Researcher: The target is a bacterial acetyltransferase: MATVLIEKRATVSQGAHLCAGTHDINDPTHPLVTRPISIGQSAWIAAEAFVGPGVTIARSTVVGARAVVFRDTEEFGVYTGNPAKLVKHRDRASAESTDG

The starting binder is a nanobody, numbered sequentially along its chain: QVQLQESGGGLVQPGGSLRLSCAASGSTSSIYMEGWYRQAPGKQRELVAAIFDGYLPYYADSVKGRFTISRDNAKNTVYLQMNSLKPEDTAVYYCTAILYYDRDDYWGQGTQVTVSS

Modeller: All structures and binding effects discussed here come from computation rather than measurement.

Researcher: Take M33Y/D53E/P57E. The binder's M33, in CDR1, rests on target F70. In CDR2, D53 forms a salt bridge with target R35, and P57 has no steady contact. Is my colleague right that this variant binds more poorly?

Modeller: Yes, far more poorly, by prediction. No reliable bound arrangement emerges. A bulky ring or a longer acid may fit badly, but the changes cannot be separated.

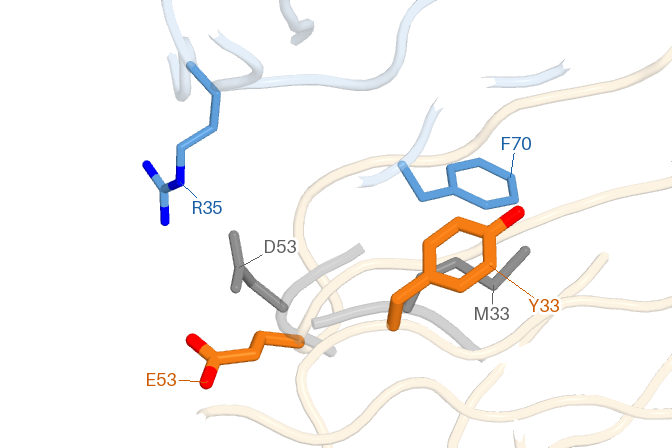
Binder changes D53E and M33Y, laid onto the earlier pose, with old side chains gray, new ones orange, and target R35 and F70 blue. Throughout, dashed lines are the polar contacts of just the one model drawn; the description keeps to bonds found in a majority of the models.

Researcher: In CDR1, Y32 lies against target P53 and F70 and hydrogen-bonds to the P53 backbone. In CDR3, R103 grazes target R71 and K85. What is the effect of Y32L/R103E?

Modeller: Negative, as modelled. L32 only brushes target F70 and R71, and binder F52 leaves target F50. New contacts, including a backbone hydrogen bond from E103 to target K85, do not compensate. Losing tyrosine's ring and hydrogen bond is the likely cost.

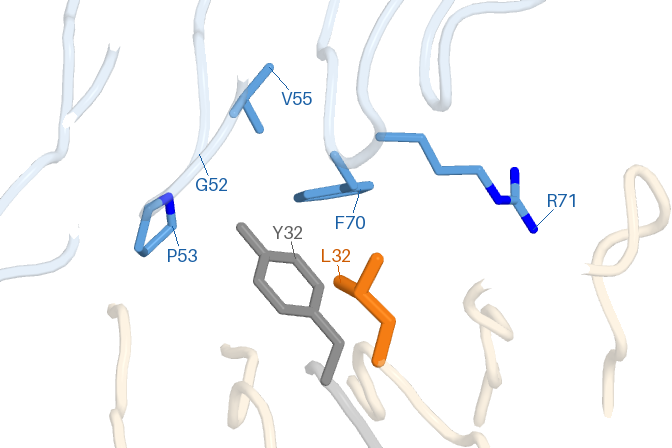
Binder Y32L with target P53, F70 and R71.

Researcher: L56, in CDR2, sits against target G21, T22 and P53, while R103 has only its light contacts. Is binding diminished in L56I/R103Y?

Modeller: Yes, predicted binding is diminished. I56 keeps only target G21, and Y103 skims target R71. Although binder Y32 now reaches target R35, the thinner packing at 56 may matter more. The tyrosine at 103 could also contribute.

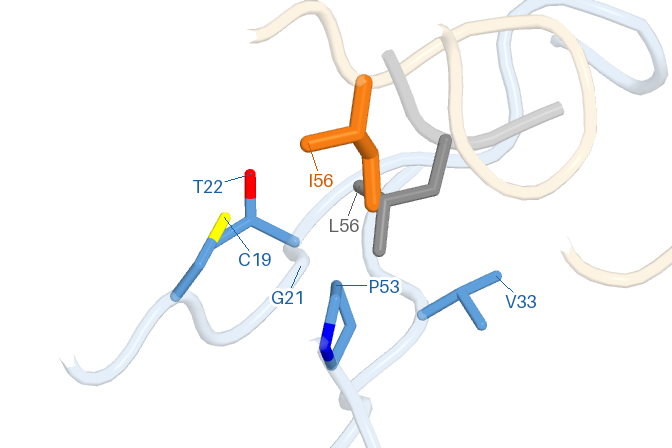
Binder L56I with target G21, T22 and P53.

Researcher: The neighbouring CDR2 residue, Y55, leans on target D24. If we make Y55L/L56I, do we lose affinity?

Modeller: No, we are predicted to gain it, and this becomes the current lead. L55 settles on target V33, while I56 meets target G21, V33, R35 and P53. Isoleucine packs more broadly here than it did beside Y55, suggesting that the two aliphatic side chains fit this patch as a pair.

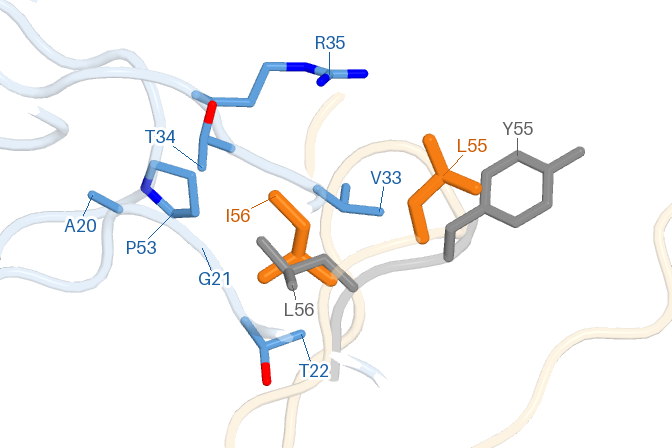
Binder L56I and Y55L with target G21, V33, R35 and P53.

Researcher: M33 contacts target F70, and D102, in CDR3, has a backbone hydrogen bond to target R71. My colleague thinks M33L/D102N binds more poorly than the current lead. Is that true?

Modeller: Yes, the predicted loss is large. Yet both contacts survive, and binder P57 picks up target I25, so the contacts do not explain it. Methionine's flexibility, or aspartate's charge near an arginine, might matter.

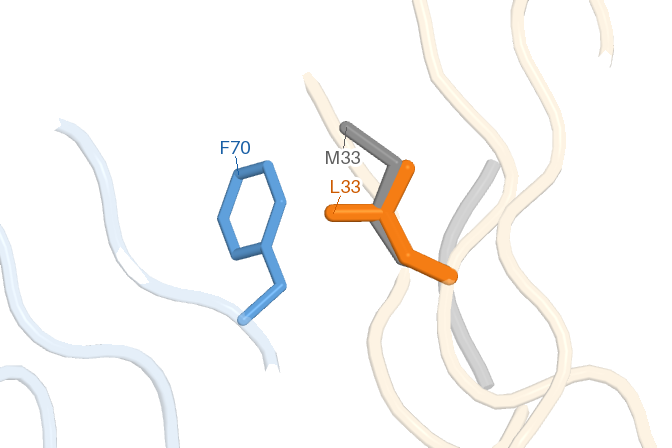
Binder M33L with target F70.

Researcher: L55 rests on target V33, and Y58, also in CDR2, lies against target H17 and F50. What is the effect of L55Y/Y58F?

Modeller: Strongly negative, in the prediction. F58 keeps the same partners and Y55 touches target H30 and V33, but binder I56 loses target G21, V33 and P53. Again I56 packs poorly beside a tyrosine, which may displace it. Removing the hydroxyl at 58 could add to the loss.

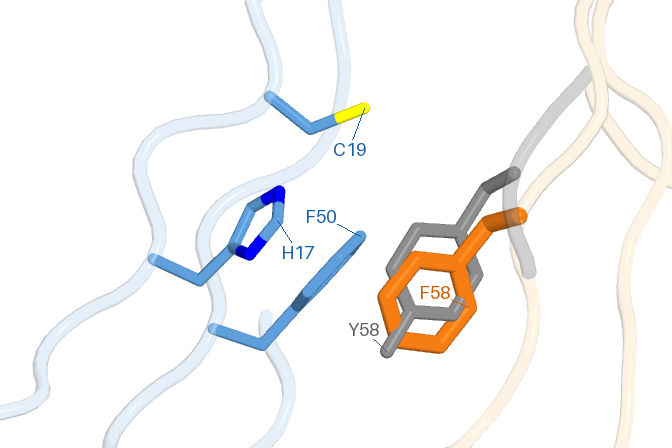
Binder Y58F with target H17, C19 and F50.

Researcher: In CDR3, I98 sits against target F70, and R103 just reaches target R71. Is binding diminished in I98L/R103K?

Modeller: Yes, predicted binding drops sharply, with no dependable docking. Both changes are conservative, but leucine branches farther from the backbone than isoleucine and may fit the target's F70 less well. That remains an inference.

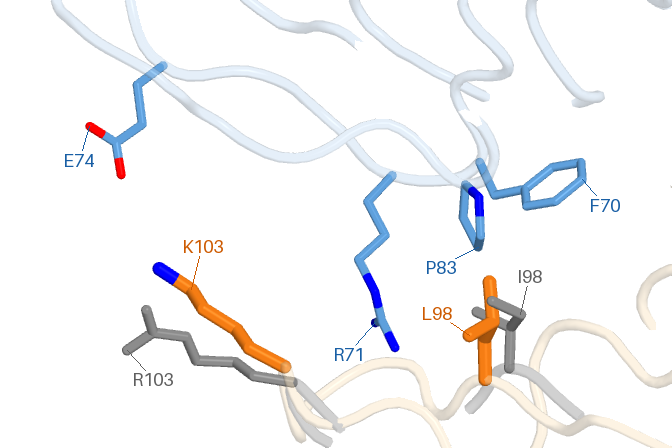
Binder I98L and R103K with target F70 and R71.

Researcher: L55 and I56 together cover target G21, V33, R35 and P53, and R103 is at the edge of target R71. Do we lose affinity with L55G/I56L/R103K?

Modeller: Yes, computed affinity falls. G55 has no lasting contact, L56 only grazes target C19, G21 and P53, and K103 brushes target R71 and K85. Glycine offers no side chain to pack, so dismantling the aliphatic pair probably accounts for the decline.

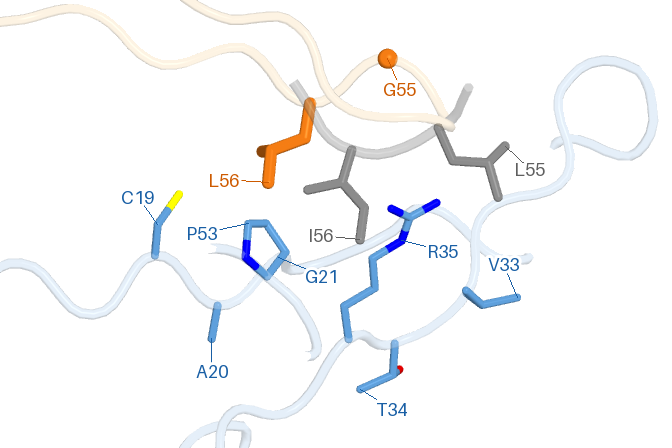
Binder I56L and L55G with target G21, V33, R35 and P53.

Researcher: P57 lightly touches target T22, as R103 does target R71. Does P57T/R103K bind more poorly than the current lead, as my colleague suspects?

Modeller: No, it is predicted to bind more strongly and becomes the current lead, keeping L55 and I56. T57 has no steady contact and K103 only skims target R71 and K85, so the contacts leave the gain unexplained. Replacing proline might relax CDR2. Lysine is evidently tolerated here, which points to its companion changes in the earlier losses.

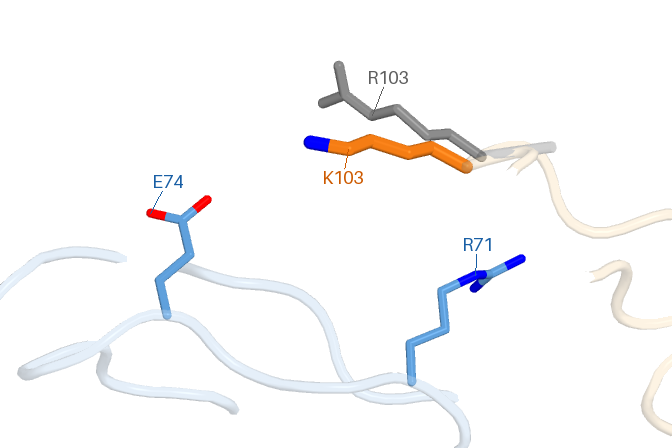
Binder R103K with target R71 and E74.

Researcher: L55 contacts target V33. In CDR3, L99 grazes target R71, and D105 forms salt bridges with target R71 and K85. What is the effect of L55Q/L99R/D105R?

Modeller: Negative, and the predicted loss is large. The variant finds no credible pose. Swapping an acid for arginine and adding another arginine beside a positive patch probably causes repulsion. Polar glutamine may also suit the target's V33 less well.

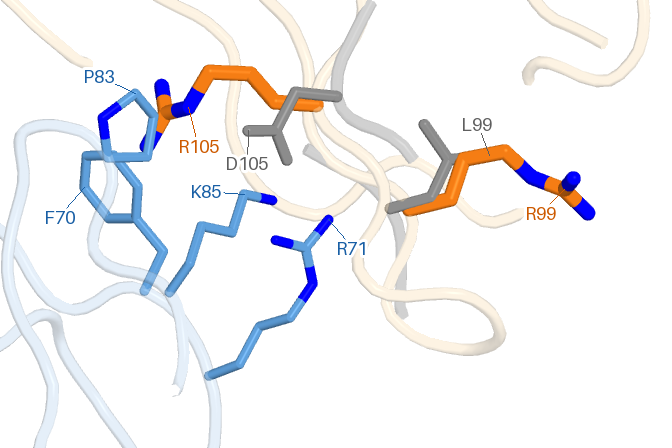
Binder D105R and L99R, laid onto the earlier pose, with target R71 and K85.

Researcher: Y58 lies against target H17 and F50, while Y100, in CDR3, makes no steady contact. Is binding diminished in Y58H/Y100R?

Modeller: No, predicted binding is about the same, so the current lead stays. H58 keeps target F50 but not H17, and R100 comes close to the like-charged target R35. A smaller ring seems adequate at 58, though opposing effects could be cancelling.

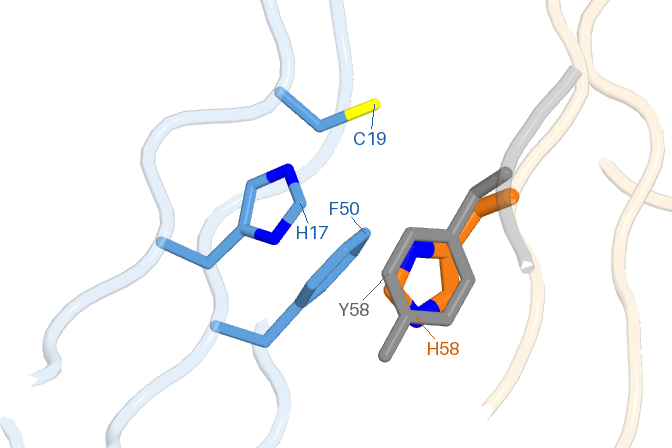
Binder Y58H with target H17, C19 and F50.

Researcher: Y32 still hydrogen-bonds to the target's P53 backbone and rests on target P53 and F70. T57 has no regular partner. Do we lose affinity with Y32I/T57L?

Modeller: Yes, predicted affinity falls steeply, and no trustworthy complex forms. Like leucine earlier, isoleucine lacks both the aromatic face and the hydroxyl. That suggests tyrosine matters at 32, although T57L may share responsibility.

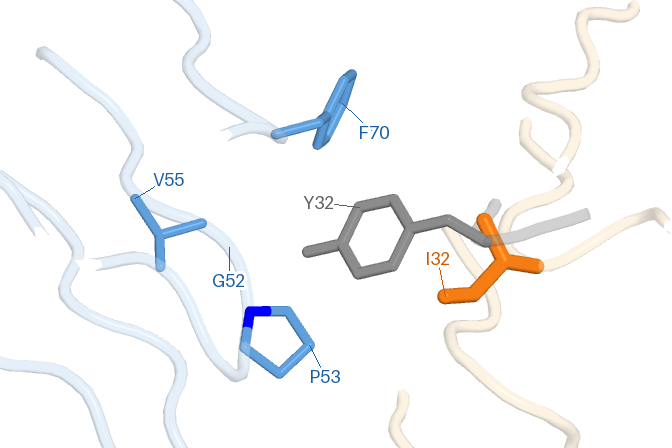
Binder Y32I with target P53 and F70.

Researcher: Y58 contacts target H17 and F50, and D105 pairs with target R71 and K85. My colleague expects Y58L/D105R to bind more poorly. Do you agree?

Modeller: Yes, the prediction is far poorer, with no convincing bound position. Both variants carrying D105R behave this way, consistent with repulsion replacing its salt bridges. Leucine also removes the ring beside target F50, so neither change is isolated.

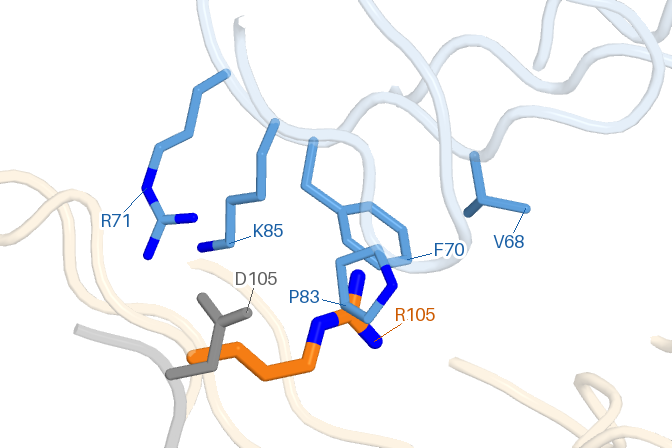
Binder D105R, laid onto the earlier pose, with target R71 and K85.

Researcher: Y58 has those same partners, while Y100 and Y101, in CDR3, have no steady ones. What is the effect of Y58H/Y100R/Y101G?

Modeller: Positive, as computed, and all three changes enter the current lead. H58 rests on target F50, and neither R100 nor G101 holds a contact. Since Y58H/Y100R alone was neutral, Y101G makes the difference in this setting. R100 no longer sits close to target R35, so glycine may let the loop bend away from that charge.

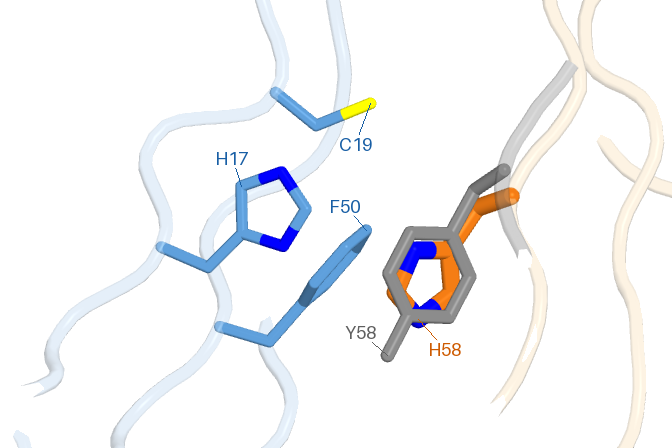
Binder Y58H with target H17, C19 and F50.

Researcher: F52, in CDR2, nestles among target F50, P53 and F70, and D53 pairs with target R35. Is binding diminished in F52Y/D53G?

Modeller: Yes, greatly diminished in the prediction, with no reliable pose. The added hydroxyl may be hard to accommodate among nonpolar rings, and glycine cannot make the salt bridge. Either could be responsible.

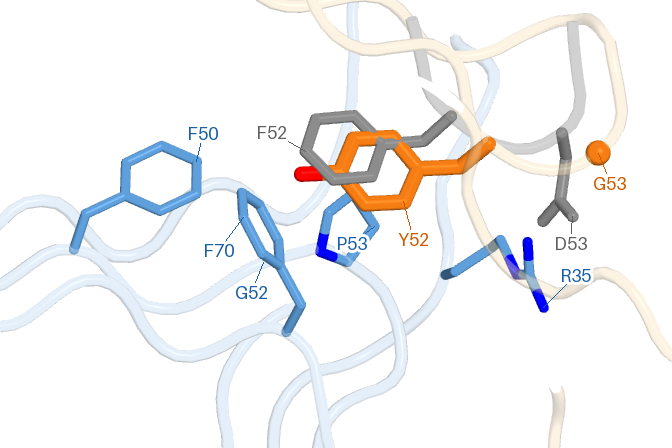
Binder F52Y and D53G with target R35, F50, P53 and F70.

Researcher: I98 now contacts target F70 and R71, and D102 has its backbone hydrogen bond to that arginine. If we make I98Y/D102W, do we lose affinity?

Modeller: Yes, modelled affinity falls a long way. Y98 keeps its partners and adds target P83, but W102 only brushes target R71. That arginine also loses its backbone hydrogen bond with binder D104 and its salt bridge with binder D105. The large rings probably disturb the acidic loop's fit, outweighing the extra packing.

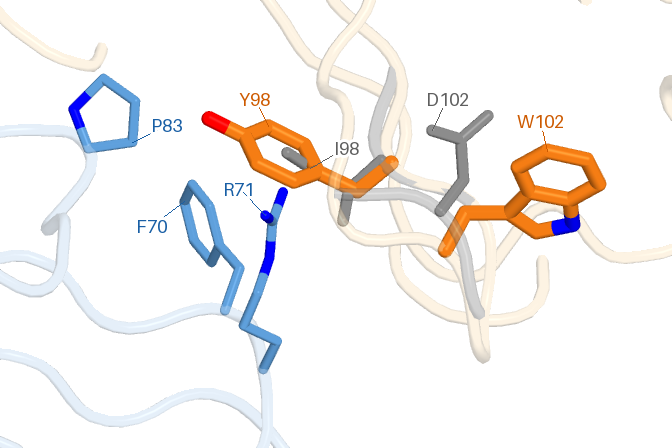
Binder I98Y and D102W with target F70, R71 and P83.

Researcher: F52 sits among target F50, P53 and F70, and H58 also touches target F50. Is my colleague right that F52D/H58D binds more poorly than the current lead?

Modeller: Yes, predicted binding is far weaker, and no dependable complex emerges. Aspartates remove the ring packing and put charges against a nonpolar surface, where shedding their water is likely to be costly.

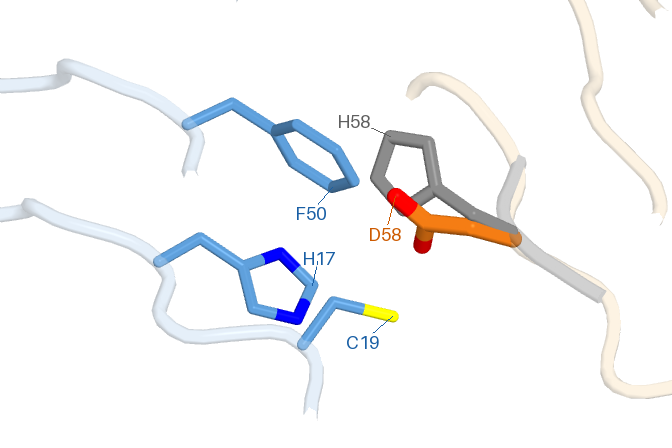
Binder H58D, laid onto the earlier pose, with target H17, C19 and F50.

Researcher: Which design is best overall, and what does this target want?

Modeller: The best carries Y55L/L56I/P57T/Y58H/Y100R/Y101G/R103K. It has a confidently modelled interface and is predicted to bind far better than the start: QVQLQESGGGLVQPGGSLRLSCAASGSTSSIYMEGWYRQAPGKQRELVAAIFDGLITHYADSVKGRFTISRDNAKNTVYLQMNSLKPEDTAVYYCTAILRGDKDDYWGQGTQVTVSS

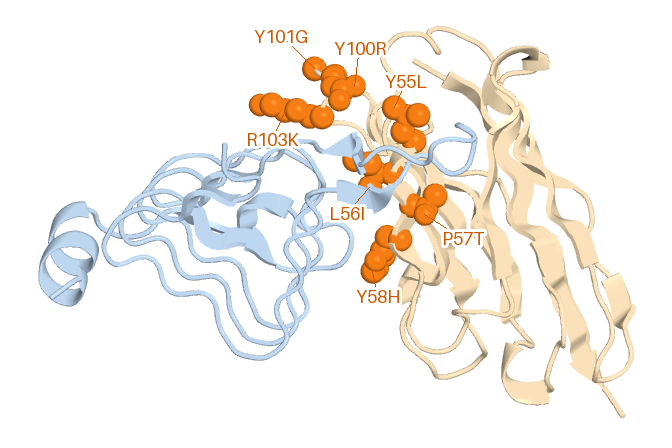
The whole final complex, with the target pale blue, the binder pale orange, and side chains that differ from the start as orange spheres.

Modeller: The predictions favor keeping the binder's Y32, M33, F52 and I98 against the target's nonpolar F50, P53 and F70 surface, with Y32 also supplying a backbone hydrogen bond. They favor aliphatic L55 and I56 together around target V33, and histidine or tyrosine at 58 beside target F50.

The target's positive residues appear to want acids: binder D53 for target R35, and binder D105 for target R71 and K85, supported by backbone hydrogen bonds from binder D102 and D104 to R71. The binder's framework residues Y37, R45 and W107 hold target N82 and P83, though they were never varied. Gains also came from binder positions with little contact, through T57 with K103 and through glycine at 101.

Most changes came in groups, so individual blame is uncertain. Still, the predictions argue against reversing the binder's charge at 105, putting acids on the nonpolar surface, placing tyrosine beside I56, crowding 98 and 102 with large rings, or assuming that conservative swaps next to target F70 are harmless.